A binder for this site on a bacterial MIP18 family-like domain-containing protein has to accommodate opposite charges lying close together. Lysines and arginines are interspersed with glutamates across helices, strands and loops, next to a patch of aromatic side chains, so a charge that pairs with one neighbour may repel the next. All structures and effects on binding described here are computed predictions, not measurements.

Target sequence: MTKQDILRVLDHILDPDLRDRSIVEMGFVREDDIEVKEEEIQVSYTVGGPLCPYSAAVGIIIRYTLHQKFKKRIRVRMKEGHYQQELVNQILGDEAQFNEFFEKIKSQNLLSACLRA

Starting antibody variable domains: VH: EVQLVESGGDLVKPGGSLKLSCAASGFTFSEVSMSWVRQTPDKRLEWVATIRDDGISKYYPDTVKGRFTISRDNAKNTLYLQMSSLKSEDTAMYYCTRMSMFKDSDGEVKNYWGQGTSVTVSS VL: NIMMTQSPSSLAVSAGEKVTMNCKSSQSLYYEVEDENYLAWYQQKPGQSPKLLIYWDGTRASGVPDRFTGSGSGTDFTLTISSVQTEDLAVYYCHQSDYDGRSTFGGGTKLEIK

Predicted complex (target, then binder):
Amino acid sequence: MTKQDILRVLDHILDPDLRDRSIVEMGFVREDDIEVKEEEIQVSYTVGGPLCPYSAAVGIIIRYTLHQKFKKRIRVRMKEGHYQQELVNQILGDEAQFNEFFEKIKSQNLLSACLRA
Amino acid sequence: EVQLVESGGDLVKPGGSLKLSCAASGFTFSEVSMSWVRQTPDKRLEWVATIRDDGISKYYPDTVKGRFTISRDNAKNTLYLQMSSLKSEDTAMYYCTRMSMFKDSDGEVKNYWGQGTSVTVSS
Amino acid sequence: NIMMTQSPSSLAVSAGEKVTMNCKSSQSLYYEVEDENYLAWYQQKPGQSPKLLIYWDGTRASGVPDRFTGSGSGTDFTLTISSVQTEDLAVYYCHQSDYDGRSTFGGGTKLEIK
Repeated sequence: MTKQDILRVLDHILDPDLRDRSIVEMGFVREDDIEVKEEEIQVSYTVGGPLCPYSAAVGIIIRYTLHQKFKKRIRVRMKEGHYQQELVNQILGDEAQFNEFFEKIKSQNLLSACLRA
Repeated sequence: EVQLVESGGDLVKPGGSLKLSCAASGFTFSEVSMSWVRQTPDKRLEWVATIRDDGISKYYPDTVKGRFTISRDNAKNTLYLQMSSLKSEDTAMYYCTRMSMFKDSDGEVKNYWGQGTSVTVSS
Repeated sequence: NIMMTQSPSSLAVSAGEKVTMNCKSSQSLYYEVEDENYLAWYQQKPGQSPKLLIYWDGTRASGVPDRFTGSGSGTDFTLTISSVQTEDLAVYYCHQSDYDGRSTFGGGTKLEIK
């Protein structure tokens, strides 16, 4: 499994703002943002702007999508440039908060709307 | 060949301290989570600690939290368990283990256990 | 903390018989993002370290014979040995793990062969 294999999977995730471009096409995740370990994939990502309201949702969708495909542990962190970077990374690192936000993005149909077939 | 070799088990008095070591080989130790699991004389298995590959993310059950510290030296492929304020109920065989339920680069869930090192806490 | 309760504590059967043992968790072991029950079964033969038999409640680890089957959902899980062999003499433990690697074992079921 290569970083390119991971990028191909991530290319199915749409930018929540634009919804006609993937997060890979937008440059939110690049090859250098990915590390592949024995039982873990680590991904750093950014979003469209410092005030983007979908900042946590993108990280949650990345973890969901990669785990469904590879069954590895997925560690996702948002890069610098967002005003809530620290809060988002706290949510992504706490399983209870992660699951709460996952249910929210699912109930709002954001998960299905951002996954390209 | 995968090997996990525990050492440092001993007879200690209540309130004492002990440091266990586990030498790992045959897999990429620095990239995986590692755990300590103990087996008490009644054959119960009890998880004691987990440490992620970063050496920072550490987890403990309430029974040992504050008394035990898991650590790792990725350069030496060695896992440690520092035990303090030992009690008679800490008497057990201590196993070093790789036991996560995530697939590795081979697409397999890997599970490795050492032979254990014996700790006896007695007056 | 998730409690794991196994039953029975011990049983004895003749070779070739079917055996079922049970494990109940105090809360659901299903993780929706991962879409898996994070439940495992371990076998510990006399004088040996534990060996993983089943993970994700129903997936056999590499090299585990087809006679071992795991099943269940949520909080109630079973391990079945369809035709017990003499080498199956062991204590069987259920085990749960979360995403962080916090885990709990059941108290074990000792299987004896008559």

Antibody residues are marked HC (heavy chain) or LC (light chain), and unmarked residues belong to the target. Numbering is sequential along each chain. Each mutant is built on the running best, initially the starting design, and compared with it.

With HC Lys103→Ala, in CDR-H3, predicted binding is improved. Alanine keeps the backbone hydrogen bond and packing against Lys71, although a backbone hydrogen bond to Lys72 and the salt bridge between HC Asp54 and Arg75 are among the contacts lost. The benefit may come from removing a positive charge beside two target lysines. This mutant becomes the running best.

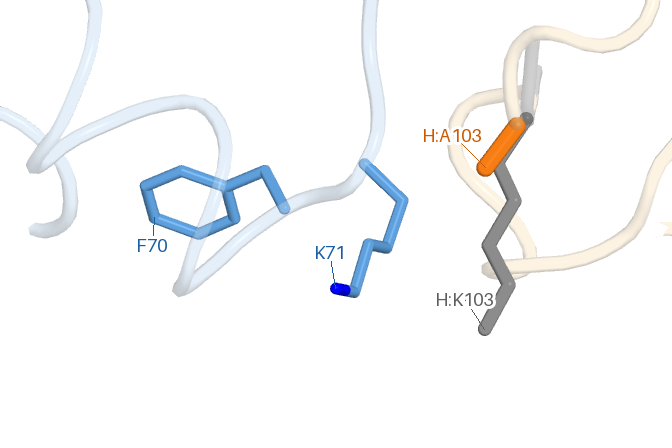
HC Lys103→Ala near Phe70 and Lys71, with the old side chain in gray, the new one in orange and target residues in blue. Each close-up shows one of several predicted models, with close polar atoms joined by dashes; the text goes by what most predictions agree on, which may be fewer bonds.

LC Trp56→Glu, in CDR-L2, is predicted to be very damaging. Tryptophan packs against Lys71, whereas glutamate finds no stable partner, and LC Glu32 loses its salt bridge to Lys106. A broad ring against the lysine's hydrocarbon chain apparently offers more than an opposite charge does.

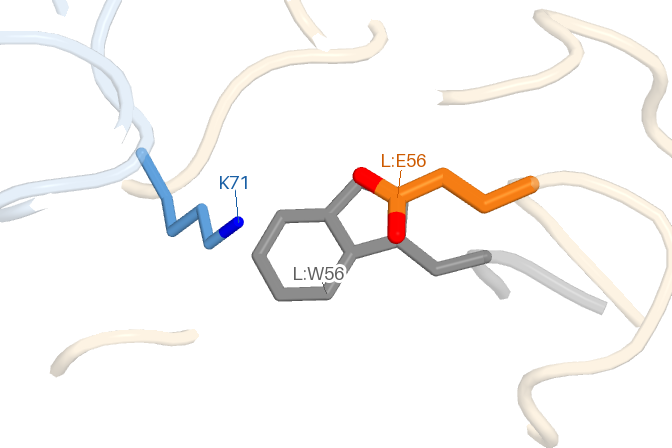
LC Trp56→Glu beside Lys71.

The CDR-H3 mutant HC Ser100→Asp ranks worse. Serine only grazes Glu39, while aspartate presses against it and forms a salt bridge with Arg73. Repulsion between the two carboxylates probably outweighs the new pairing.

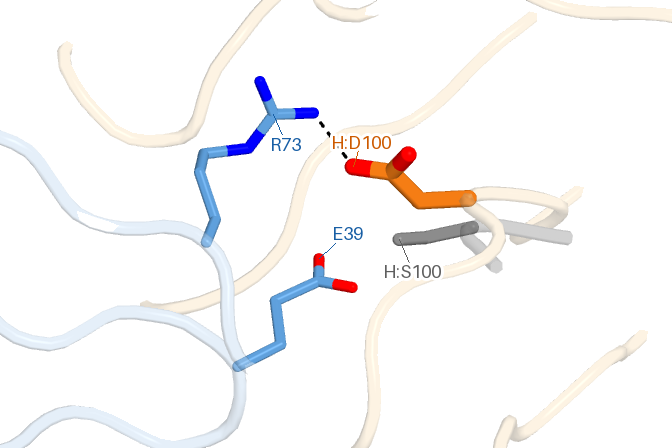
HC Ser100→Asp with Glu39 and Arg73.

Together, LC Glu32→Lys in CDR-L1 and LC Asp100→Leu in CDR-L3 are predicted to diminish binding. The lysine trades a salt bridge with Lys106 for one with Glu103 and gives up packing on target Phe102. The leucine removes a charge near Glu95 but hardly reaches Arg73. Either change could be responsible.

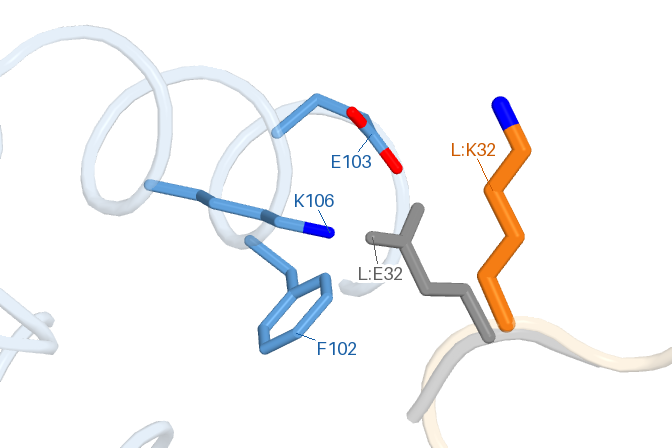
LC Glu32→Lys with target Phe102, Glu103 and Lys106.

A mutant combining HC Asp53→Glu in CDR-H2 with HC Ser100→Arg is predicted to bind much more weakly. The longer acid loses the salt bridge to Lys37 yet stays close to Glu40, and the arginine lands near Arg73. Both changes look electrostatically unfavorable, though their effects cannot be separated.

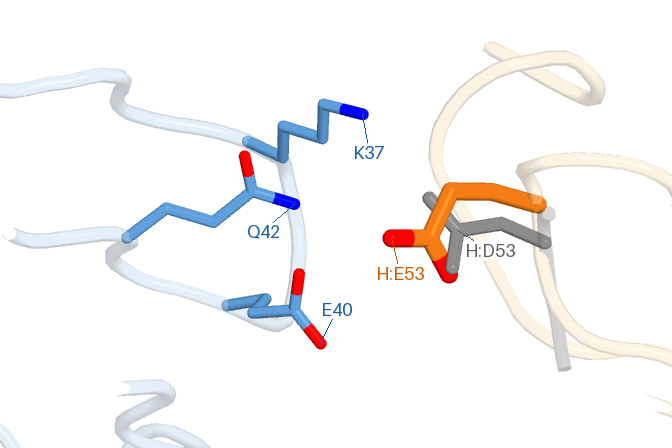
HC Asp53→Glu with Lys37, Glu40 and Gln42.

HC Ser105→His, in CDR-H3, is predicted to be advantageous. Histidine packs on Glu38, where serine made a backbone hydrogen bond, and retains a hydrogen bond to Lys72. The backbones of HC Ala103 and HC Asp104 also gain hydrogen bonds to Lys72, suggesting that the larger polar ring helps seat the loop. The change is carried forward.

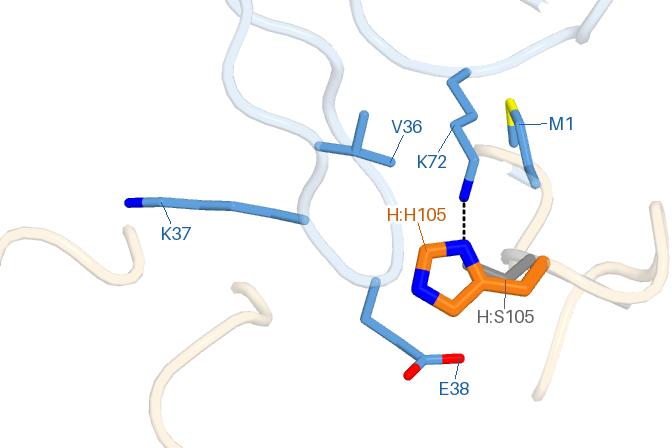
HC Ser105→His among Met1, Val36, Lys37, Glu38 and Lys72.

After LC Asp100→Glu, predicted binding is essentially unchanged. Aspartate lightly touches Arg73, while glutamate reaches Glu95, where added packing may offset charge repulsion. The running best keeps aspartate.

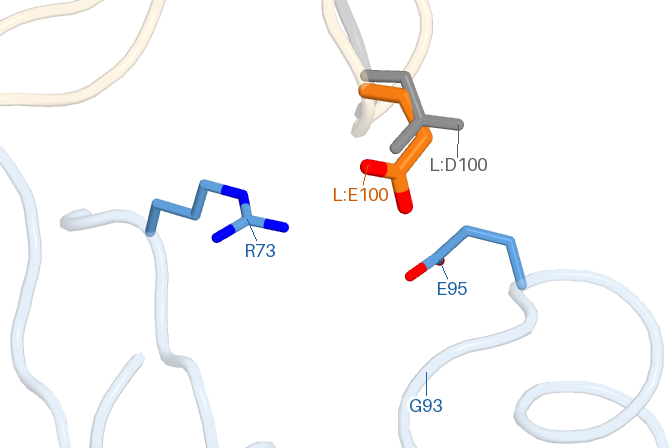
LC Asp100→Glu with Arg73, Gly93 and Glu95.

At the same position, LC Asp100→Ala ranks worse. Both residues make only marginal contact with Arg73, so the contacts do not explain the difference. A longer-range attraction between an acid and this arginine would fit all the variants tried here.

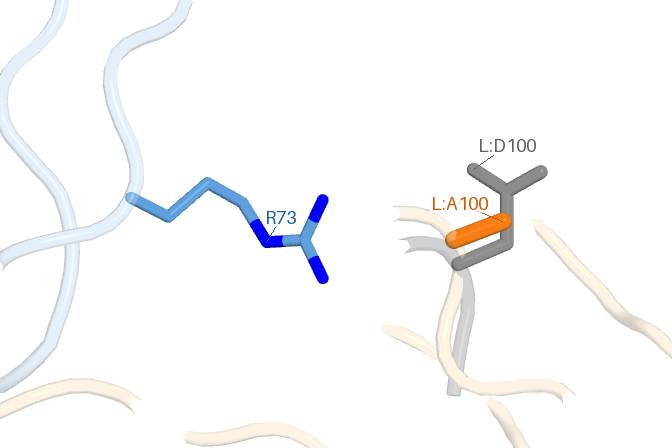
LC Asp100→Ala near Arg73.

Predicted binding is reduced by HC Ser33→Arg, in CDR-H1. The backbone hydrogen bond to Glu39 disappears, the new positive charge sits near Arg73, and HC Arg52 stops packing on that residue. Crowding of positive charges is a likely cause.

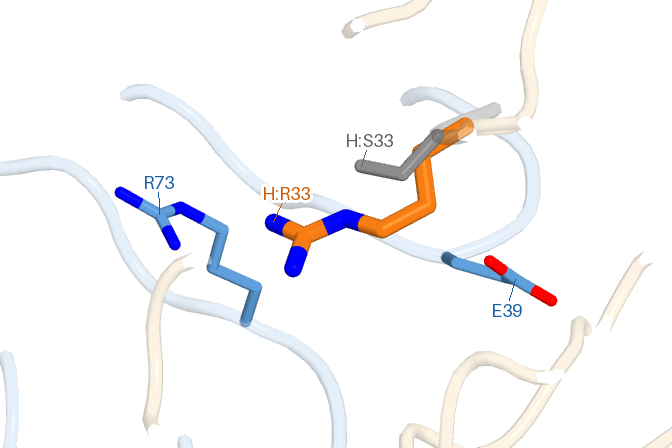
HC Ser33→Arg with Glu39 and Arg73.

The CDR-H3 mutant HC Phe102→Val ranks far worse. Phenylalanine packs against His67, Lys72 and Arg73, whereas valine touches Glu39 and Arg73, and the next two loop residues lose their backbone hydrogen bonds to Lys72. The smaller side chain seems unable to span the space that the ring fills.

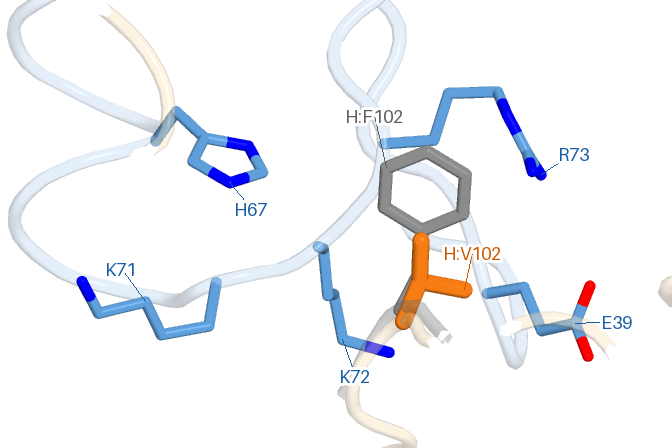
HC Phe102→Val with Glu39, His67, Lys71, Lys72 and Arg73.

LC Glu34→Asp, in CDR-L1, is predicted to be tolerated, with no clear gain, and is not adopted. The shorter acid preserves both the Arg63 salt bridge and packing on His67. It gains a backbone hydrogen bond to Gln68 as LC Val33 loses one, which may amount to an even exchange.

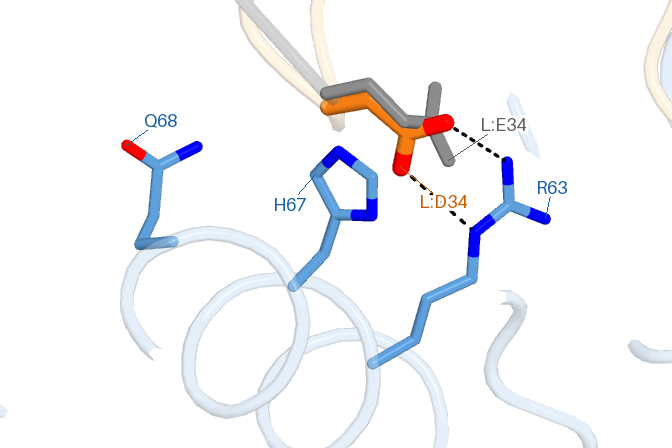
LC Glu34→Asp with Arg63, His67 and Gln68.

The pair HC Met101→Pro in CDR-H3 and LC Tyr31→Arg in CDR-L1 is predicted to boost binding. Neither original residue has a lasting target contact. The arginine forms a salt bridge with Glu95 despite lying near Arg63, while the proline remains out of contact and might stiffen its loop. Their individual contributions are unresolved, and both enter the running best.

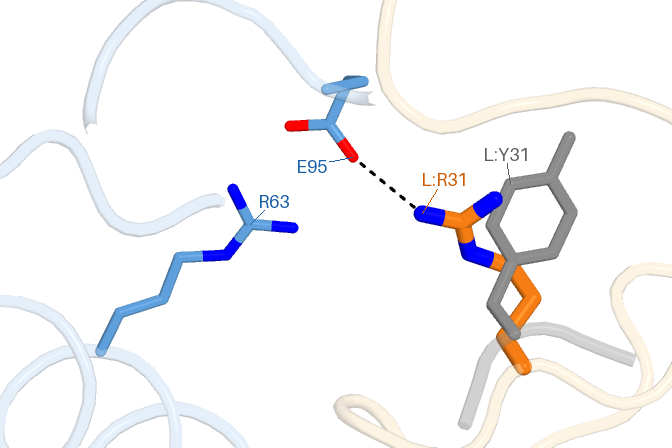
LC Tyr31→Arg with Arg63 and Glu95.

HC Phe102→Glu is predicted to weaken binding greatly. Glutamate forms a salt bridge with Arg73 but abandons His67 and Lys72, and the contacts of CDR-H2 rearrange. As with valine, the loss of broad aromatic packing is the probable cost, and an ion pair does not appear to repay it.

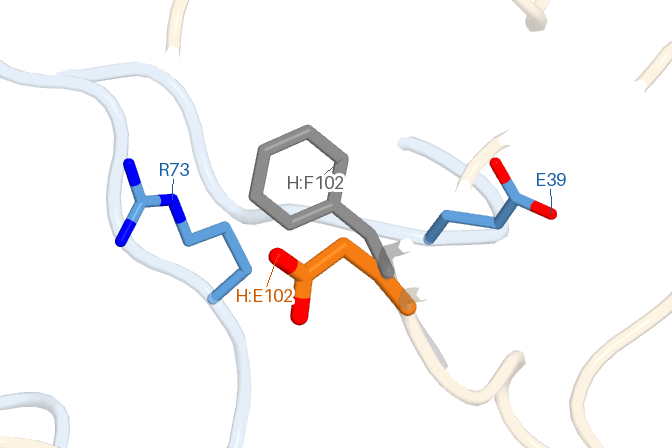
HC Phe102→Glu with Glu39 and Arg73, the old binder superimposed on the new pose.

Combining HC Glu31→Lys in CDR-H1 with LC Arg31→Gln gives a mutant that ranks far worse. The glutamate packs on Lys37 and hydrogen-bonds to the Glu38 backbone, whereas lysine merely brushes this stretch. Glutamine forfeits the Glu95 salt bridge. The result is consistent with a role for that bridge but does not isolate it.

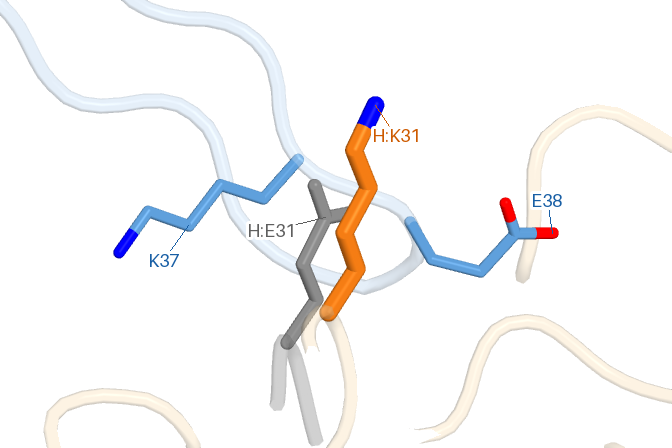
HC Glu31→Lys beside Lys37 and Glu38.

With LC Glu34→Leu, the antibody is predicted to bind more weakly. Leucine still packs on His67 but cannot pair with Arg63, and CDR-H3 loses hydrogen bonds to Lys72. Since aspartate is tolerated here, charge seems to matter more than length.

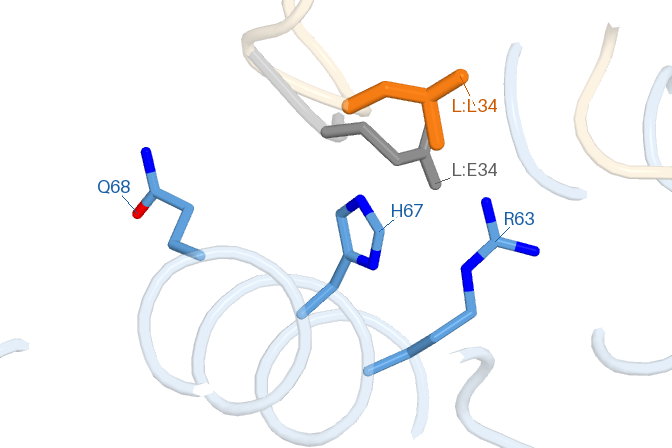
LC Glu34→Leu with Arg63, His67 and Gln68.

HC Asp54→Glu, in CDR-H2, leaves predicted binding about the same and is not kept. Either acid makes only glancing contact with Arg75, so the added length apparently offers little.

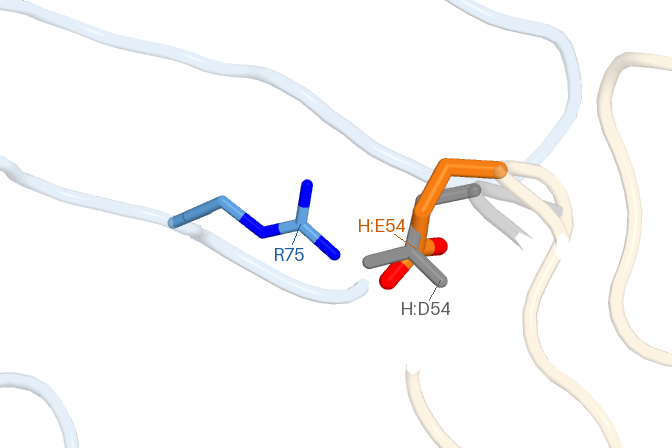
HC Asp54→Glu near Arg75.

The best design overall carries HC Met101→Pro, HC Lys103→Ala, HC Ser105→His and LC Tyr31→Arg. It ranks far better than the starting design, and its interface is predicted with confidence.

Final sequences: VH: EVQLVESGGDLVKPGGSLKLSCAASGFTFSEVSMSWVRQTPDKRLEWVATIRDDGISKYYPDTVKGRFTISRDNAKNTLYLQMSSLKSEDTAMYYCTRMSPFADHDGEVKNYWGQGTSVTVSS VL: NIMMTQSPSSLAVSAGEKVTMNCKSSQSLYREVEDENYLAWYQQKPGQSPKLLIYWDGTRASGVPDRFTGSGSGTDFTLTISSVQTEDLAVYYCHQSDYDGRSTFGGGTKLEIK

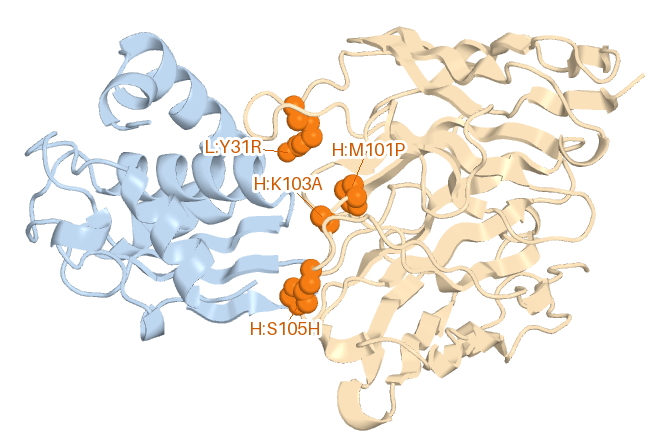
The final complex, with the target in pale blue, the antibody in pale orange and side chains that differ from the start as orange spheres.

The predictions favor aromatic packing against the target's basic stretch, with HC Phe102 on His67, Lys72 and Arg73, and LC Trp56 on Lys71. Nearby, they favor a small uncharged residue at HC 103 and a polar ring at HC 105, between Glu38 and Lys72. An acid of either length suits LC 34, opposite Arg63, and also LC 100. Evidence from paired changes alone supports LC Arg31 against Glu95, HC Pro101 within its loop, and retaining HC Glu31, HC Asp53 and LC Glu32. LC Val33 on the target's aromatic patch and LC Tyr99 among Arg63, Arg73 and Glu95 add modelled packing, but remain untested.

The predictions disfavor replacing either tested aromatic with an acid, shrinking HC Phe102, or removing the charge at LC 34 or LC 100. They also favor keeping the small, neutral serines at HC 33 and HC 100, where Glu39 and Arg73 lie so close that a charge of either sign risks meeting its like.